The target is a C-type lectin domain-containing protein from Salmoninae.

Target sequence: MTDLQMLFLILLQFRNPPCLLLSDDLVTFAADQRNPCPRGWFQFNSRCFMFVKTARTWPNAEYLGANLASVHSYEESQFLQAVVLITTGSFPLTWIGGFDAVQDRLWFWSDGSKFDHESWAEGEPNNHNGAREPCIQINFGAENGWNDESCGKSYPSVCSIRTCLILQTVN

Starting minibinder sequence: MSITEEKIIRFFDRLGLSGFEKFSDRIRSAILYFNPDNLAELEGSIRDPEVREEFKRLIEELKRERR

In silico complex, binder last:
């Protein structure tokens, strides 16, 4: 599999793929260091995040044109919390893009990224009272961890898009 | 961090955004650095006009630093 084939397969997982920049050197890497995120969005690394105040069901929140946010490290989860705090003044229960609706306990991110991080609150996920709760919300419990919840309930959400990708070629 | 960024972070306690200071320097800087216009939207939520004008001046100063 060539590097271009691998890159193409990676880019196919994006609903609105970012712009692609090829670079023969590091000088053009991150050449747009100004503000690659739209107004109202907060940048962390190669992604932009926005808190959406309007409460919606999980599928309606996902349908809005940007994916619900995925989380891939503790630091990224802390950045999401900072965005929520500065936007709302608190830590409300909030949808993010995790789901296991296809198979119980097999979690996916709706943006197609690898499910490689978790921060479940104590006792979670639990499918409360035997009901399927195949969607993830944050800010649950004393430590603001993750909870599985019924996708039909309405909460605010965090959504994300990717910034422009800058590719570094190996000479 | 710039002096202006430090002043803005201290200002958040006065806005009722308690807990923002507990985030790492990297996260706090990322919130302030890439889109200061996002912070200007907080201006509308500030009821005290003297506090609002002070915040507005700090945001404009930050924008000038980043040109």
């Amino acid at each position: 599999m060539t590097d271009l084939q691998m890159l193409f397969l990676i880019l196919l997982q994006f609903r609105n793929p970012p712009c692609l920049l090829l670079s023969d050197d590091l000088v053009t890497f991150a050449a747009d260091q100004r503000n690659p995120c739209p107004r109202g969005w907060f940048q962390f690394n190669s992604r932009c995040f926005m808190f959406v105040k309007t409460a919606r069901t999980w599928p309606n929140a996902e349908y809005l044109g940007a994916n619900l946010a995925s989380v891939h490290s503790y630091e990224e989860s802390q950045f999401l919390q900072a965005v929520v705090l500065i936007t709302t003044g608190s830590f409300p229960l909030t949808w993010i893009g995790g789901f296991d609706a296809v198979q119980d306990r097999l979690w996916f991110w709706s943006d197609g990224s690898k499910f490689d991080h978790e921060s479940w609150a104590e006792g979670e996920p639990n499918n409360h009272n035997g009901a399927r709760e195949p969607c993830i919300q944050i800010n649950f419990g004393a430590e603001n961890g993750w909870n599985d919840e019924s996708c039909g309930k309405s909460y605010p959400s965090v959504c994300s898009i990717r910034t422009c990708l800058i590719l570094q070629t190996v000479n | 961090m710039s002096i202006t960024e430090e002043k803005i972070i201290r200002f958040f306690d006065r806005l009722g955004l308690s807990g923002f200071e507990k985030f790492s320097d990297r996260i706090r800087s990322a919130i302030l650095y890439f889109n200061p216009d996002n912070l200007a939207e907080l201006e509308g939520s500030i009821r005290d006009p003297e506090v609002r004008e002070e915040f507005k001046r700090l945001i404009e100063e930050l924008k000038r630093e980043r040109r």

All structures and binding outcomes here are computed predictions, with no affinity measurements behind them.

Problem: How does the starting binder, the first reference, respond to I8F+S24P?

Solution: The variant comes out ahead in the prediction and becomes the reference. Loop residue Pro24 gains packing against target Gln78, while binder Phe20 loses target Leu85. Position 8 makes no lasting contact either way. Proline may help by stiffening the loop, though its effect is not isolated.

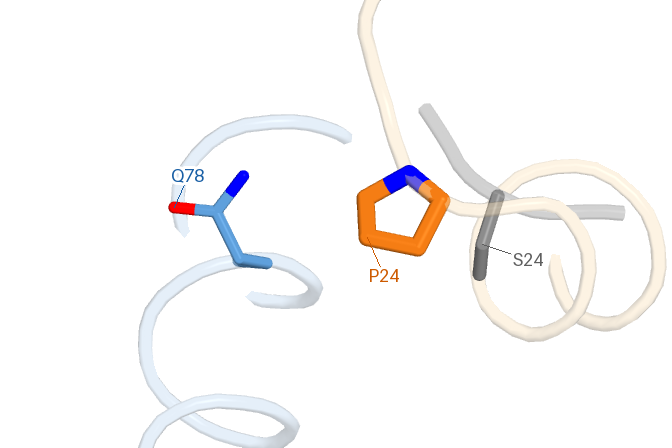
S24P beside target Gln78, with the old side chain gray, the new one orange and target residues blue. Throughout, dashed lines are the polar contacts of just the one model drawn; only those that persist from model to model count as bonds in the text.

Problem: What follows from A30S+N38Q+L39V, in helices 2 and 3?

Solution: The variant is far inferior by the score, with no reliable placement. In the reference, Ala30 rests on target Phe44 and Phe79, Asn38 hydrogen-bonds to the backbone of target Gly40 and Trp41, and Leu39 grazes the target. Any of the substitutions could be responsible.

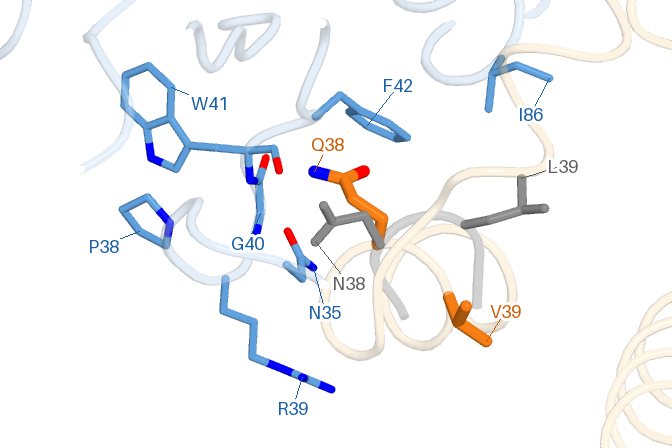
N38Q and L39V, overlaid on the earlier pose, near target Gly40, Trp41 and Phe42.

Problem: How does L17R+F23W+L39F fare?

Solution: It falls far behind in the prediction, and its pose is uncertain. Loop residue Phe23 had lain against target Gln78, Gln81, Ala82 and Phe91, where tryptophan may be too bulky. Arg17 also puts charge where leucine met target Gly89.

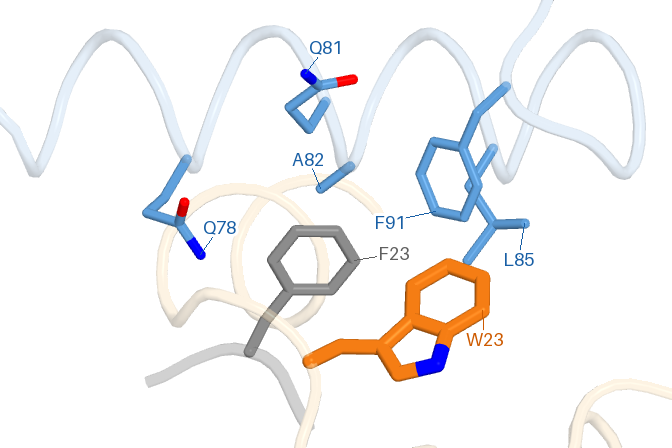
F23W, overlaid on the earlier pose, near target Gln78, Gln81, Ala82 and Phe91.

Problem: What does R10A+E21G+A30S+R67Q do?

Solution: The modelled interaction gets stronger, making this the reference. Ser30 keeps alanine's packing on target Phe44 and Phe79, so a small polar group evidently fits. The other positions have no persistent contacts, leaving the gain unexplained.

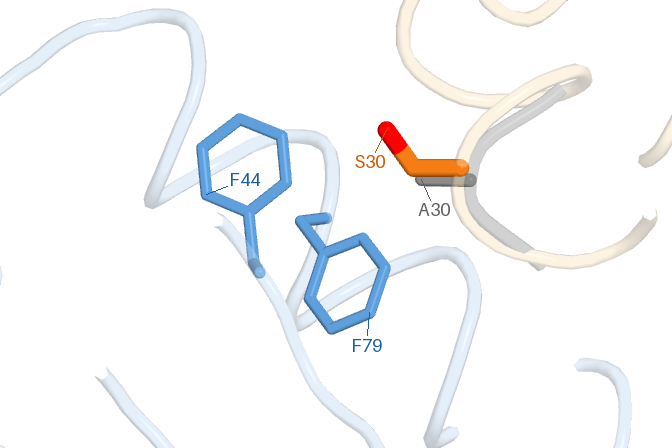
A30S beside target Phe44 and Phe79.

Problem: What is the effect of L17V+F20Q+D37E+E41D?

Solution: It is predicted to be highly deleterious, and no dependable pose emerges. Gln20 makes a loop contact with target Ile86 polar, while Asp41 shortens the helix 3 side chain that formed a salt bridge with target Arg39. Either could plausibly contribute.

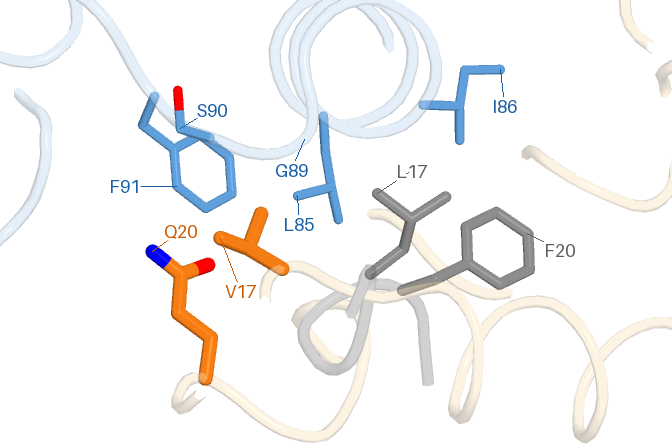
L17V and F20Q, overlaid on the earlier pose, near target Leu85, Ile86 and Gly89.

Problem: How does helix 3 take N38S+L39Y+L42A?

Solution: The modelled interaction gets much weaker, and placement is unreliable. Serine may be too short for Asn38's hydrogen bonds to the target backbone, and alanine offers less nonpolar surface than Leu42 laid on target Ile86.

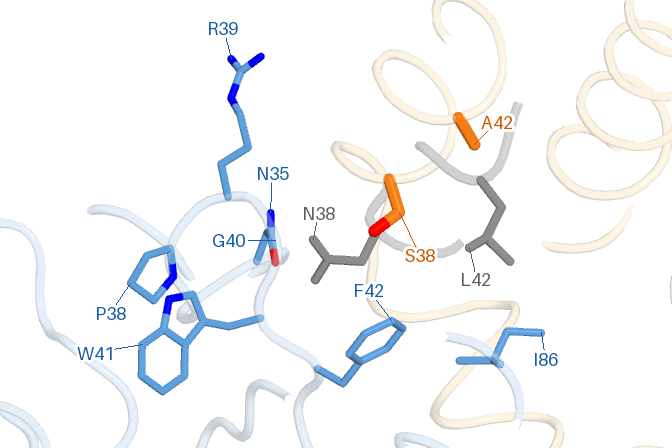
N38S and L42A with target Gly40, Trp41, Phe42 and Ile86.

Problem: Where does R26N+D37N+E41Q+R66L rank?

Solution: It is far inferior by the score, without a credible pose. Arg26 in helix 2 had paired with target Glu75, and Glu41 with target Arg39. Neutral amides cannot form those salt bridges, but this step cannot show whether either loss matters.

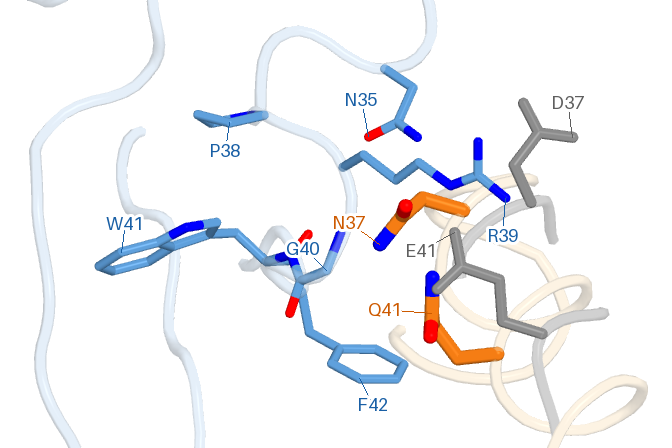
E41Q and D37N, overlaid on the earlier pose, near target Arg39.

Problem: What happens with S18A+F34D+N38Q?

Solution: The set is predicted to be beneficial and is carried forward. In helix 2, Phe34 only brushed the target, whereas Asp34 gains a backbone hydrogen bond with target Asn35. Gln38 gives up target Gly40 but keeps the Trp41 backbone bond and Phe42 packing, and binder Arg26 gains target Phe44. Credit cannot be divided. With A30S and N38Q both now accepted, suspicion for the second step falls on L39V.

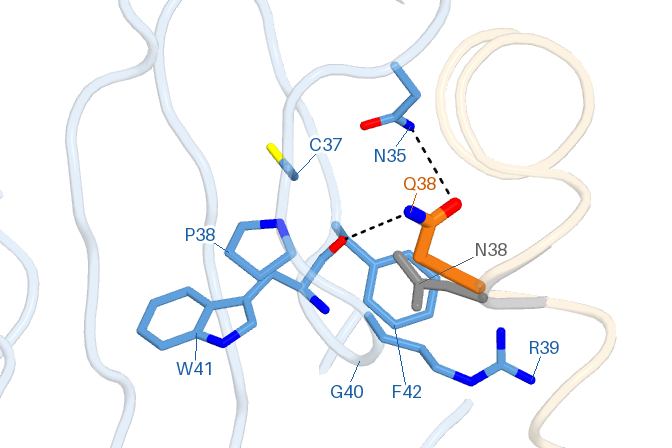
N38Q beside target Gly40, Trp41 and Phe42.

Problem: How does A18F+S30L+D34Y compare with the reference?

Solution: It comes out far behind in the prediction, with no trustworthy pose. All three side chains grow. Leucine may crowd target Phe44 and Phe79, where serine fitted, and tyrosine may disturb Asp34's backbone bond with target Asn35.

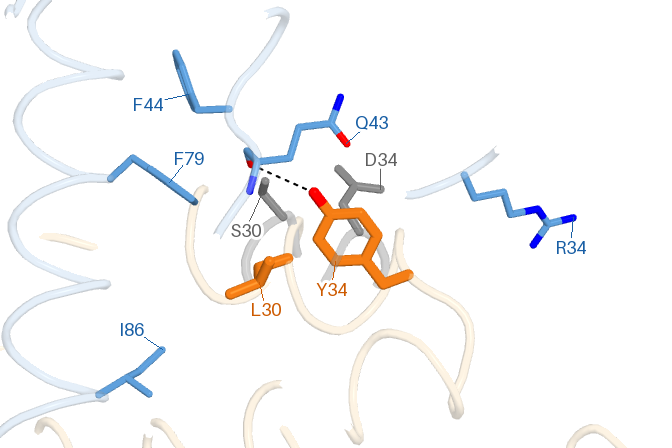
S30L and D34Y with target Arg34, Gln43, Phe44 and Phe79.

Problem: What comes of R26E+G44P, in helices 2 and 3?

Solution: The pair is predicted to be roughly neutral, so the reference stays. Glu26 loses arginine's packing on target Phe44 and hydrogen bond to target Asn45, and sits near the like-charged target Glu75. Pro44 has no stable contact. Arginine's interactions therefore seem dispensable.

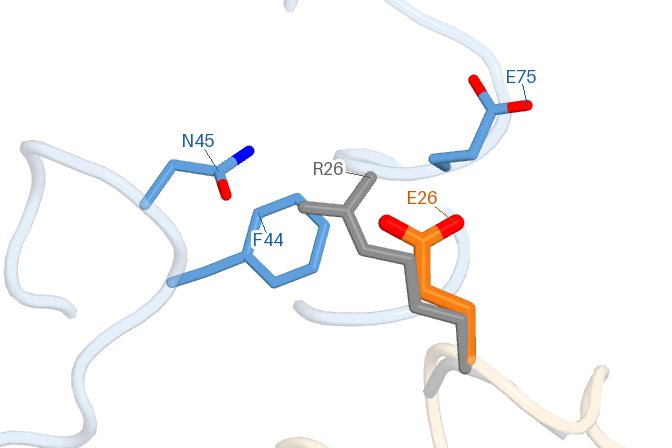
R26E beside target Phe44, Asn45 and Glu75.

Problem: How does A18S+F23L+R26K+I31H perform?

Solution: The modelled interaction weakens greatly, and the pose is unresolved. Ile31 in helix 2 had nestled among target Phe42, Phe79, Ala82 and Ile86, a greasy site likely ill-suited to polar histidine. Leu23 also removes an aromatic ring. Lys26 is less suspect, since even glutamate was tolerated there.

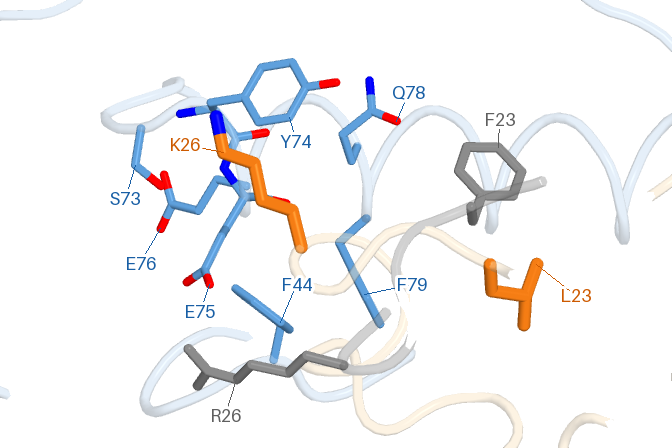
R26K and F23L, overlaid on the earlier pose, near target Phe44, Glu75 and Gln78.

Problem: What does K7R+K56R, in helices 1 and 4, do?

Solution: The score is essentially level, and the reference stands. Both substitutions preserve charge, and neither position engages the target. Binder Gln38 loses its hydrogen bond to the target Trp41 backbone, apparently at little cost.

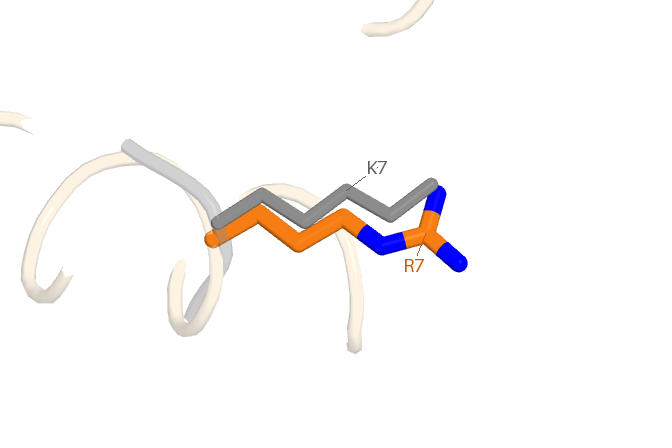
K7R, with no target residue close enough to draw.

Problem: What results from L17V+F20L+S30L?

Solution: The variant is inferior by the score. Val17 retains target Leu85 and Gly89, but Leu20 only skims the Ile86 that phenylalanine covered. Leu30 still meets target Phe44 and Phe79, yet binder Arg26 and Ile27 lose Phe44, and Arg26 loses target Asn45. The extra bulk may displace helix 2.

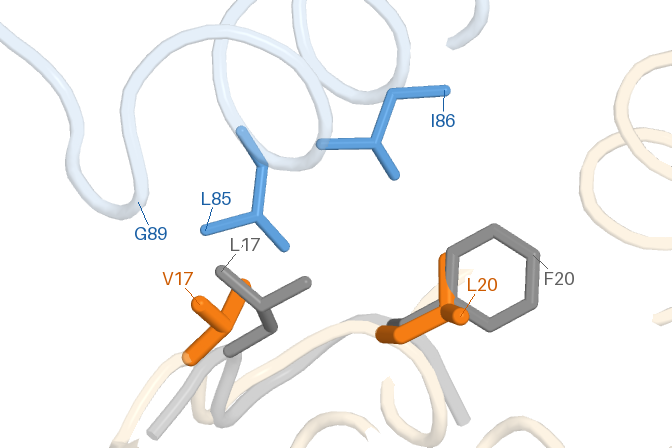
L17V and F20L beside target Leu85, Ile86 and Gly89.

Problem: How does S30E+Q38A+Q67R turn out?

Solution: It is predicted to be strongly deleterious. Glu30 still packs on target Phe44 and Phe79, probably an awkward home for a charge. Ala38 keeps target Phe42 but loses the Trp41 backbone bond, and position 67 stays out of contact.

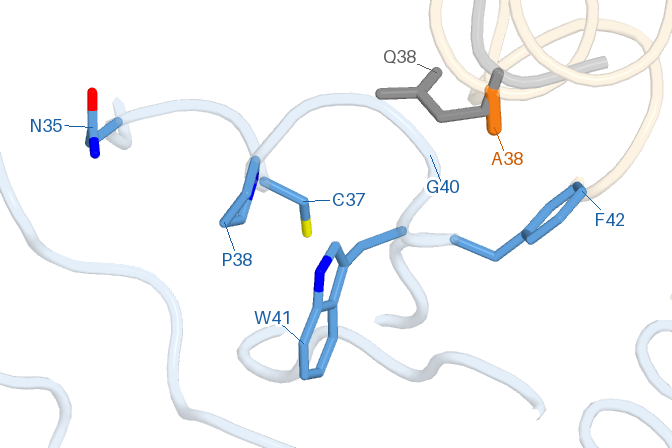
Q38A beside target Trp41 and Phe42.

Problem: What do the loop substitutions L17K+F23R do?

Solution: The modelled interaction gets far weaker, with no reliable pose. Charged groups replace Leu17, which touched target Leu85 and Gly89, and Phe23, which touched Ala82 and Phe91 among others. Shielding charges from water against this largely nonpolar surface is probably costly.

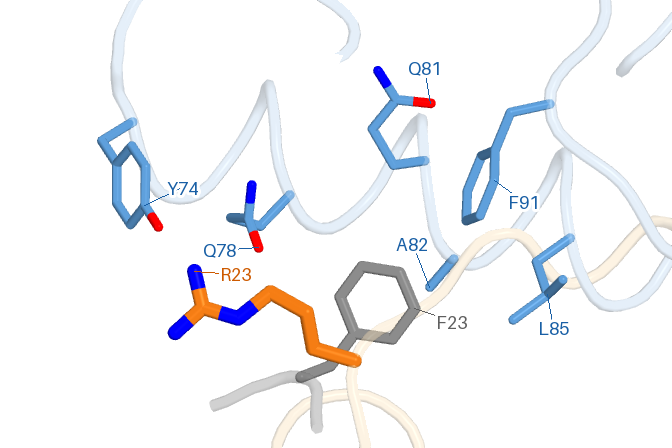
F23R, overlaid on the earlier pose, near target Ala82, Leu85 and Phe91.

Problem: Where does I27L+S30H+R66S land?

Solution: It lands far behind in the prediction, and its placement is doubtful. Ile27 in helix 2 had fitted against target Phe44, Glu75, Gln78 and Phe79. Leucine's different branching may spoil that fit, while His30 adds bulk one turn along.

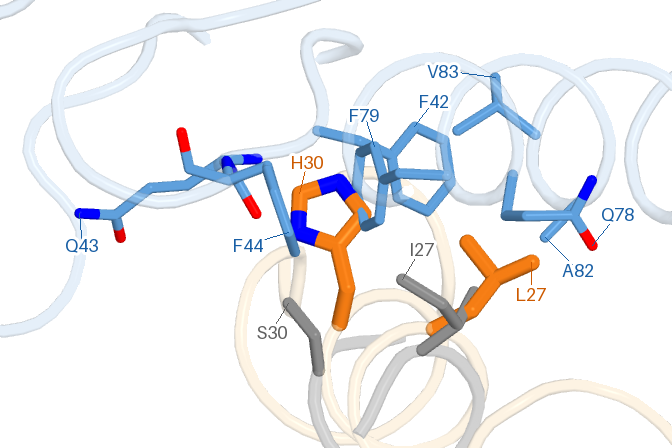
I27L and S30H, overlaid on the earlier pose, near target Phe44, Gln78 and Phe79.

Problem: How does helix 2 respond to D25S+R26E?

Solution: The prediction is about even, and the pair is not kept. Glu26 again trades contacts with target Phe44 and Asn45 for a place near Glu75, and binder Arg66 nears the like-charged target Arg34. Position 25 has no lasting contact. This supports a permissive position 26.

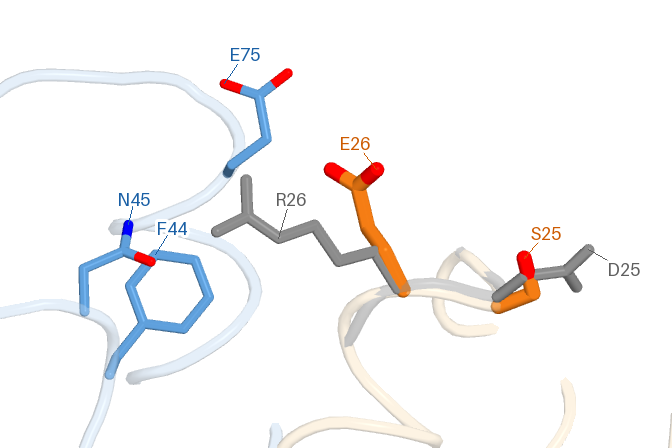
R26E and D25S with target Phe44, Asn45 and Glu75.

Problem: What is the outcome of F20L+P24E+Q67L, all in loops?

Solution: The variant is far inferior by the score and lacks a dependable pose. It replaces the ring that covered target Ile86 and the proline that met target Gln78. A smaller, more flexible loop surface is a plausible cause.

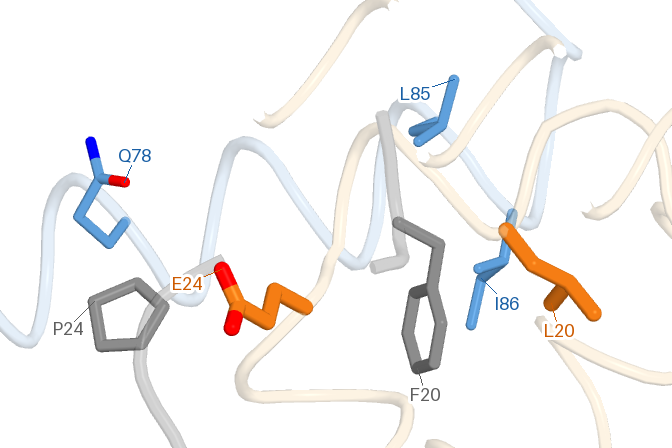
F20L and P24E, overlaid on the earlier pose, near target Gln78, Leu85 and Ile86.

Problem: What does A18S+P24S+D34F+Q38N do?

Solution: These returns to starting residues are predicted to be highly deleterious. Ser24 loses target Gln78, Phe34 loses the bond with target Asn35, and binder Ile27 loses target Glu75. Asn38 regains its bond to the target Gly40 backbone, evidently not enough to compensate.

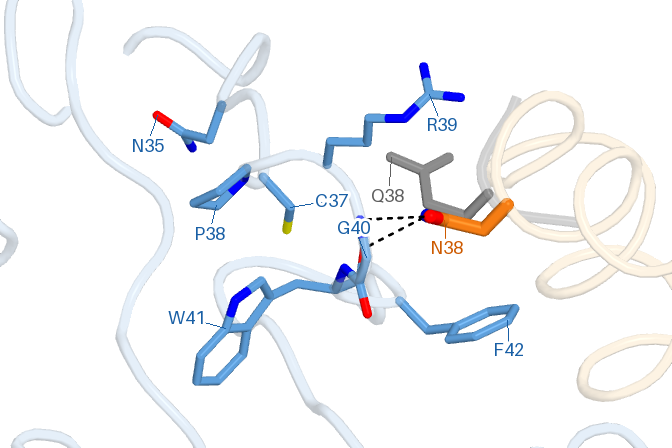
Q38N beside target Gly40, Trp41 and Phe42.

The best design is the reference from the eighth step, carrying I8F+R10A+S18A+E21G+S24P+A30S+F34D+N38Q+R67Q. It comes out far ahead of the start in the prediction, with a confidently modelled interface.

Final sequence: MSITEEKFIAFFDRLGLAGFGKFPDRIRSSILYDNPDQLAELEGSIRDPEVREEFKRLIEELKRERQ

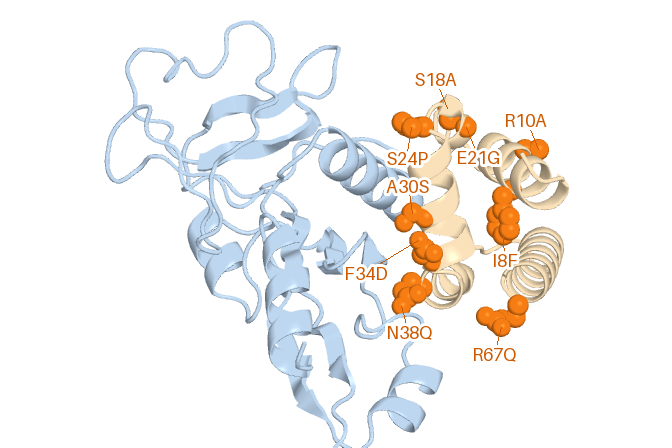
The final complex, with the target pale blue, the binder pale orange and side chains that differ from the start as orange spheres.

The predictions favor a close, nonpolar fit to target Phe42, Phe44, Phe79, Ala82, Leu85, Ile86 and Phe91. The binder supplies it through Leu17, aromatic Phe20 and Phe23, branched Ile27 and Ile31, and Leu42, with Pro24 against target Gln78. Position 30 appears to need a small residue, serine or alanine.

Along the polar edge, the favored design has Asp34 and Asn35 bonding with target Asn35, Gln38 reaching the target Trp41 backbone, and Glu41 pairing with target Arg39. Position 26 tolerates charge reversal despite its contacts.

The predictions argue against charge at 17 or 23, bulk or charge at 30, polar groups at 20 or 31, and replacing Phe20, Phe23 or Leu39. Because substitutions always came in groups, each of these preferences is an inference.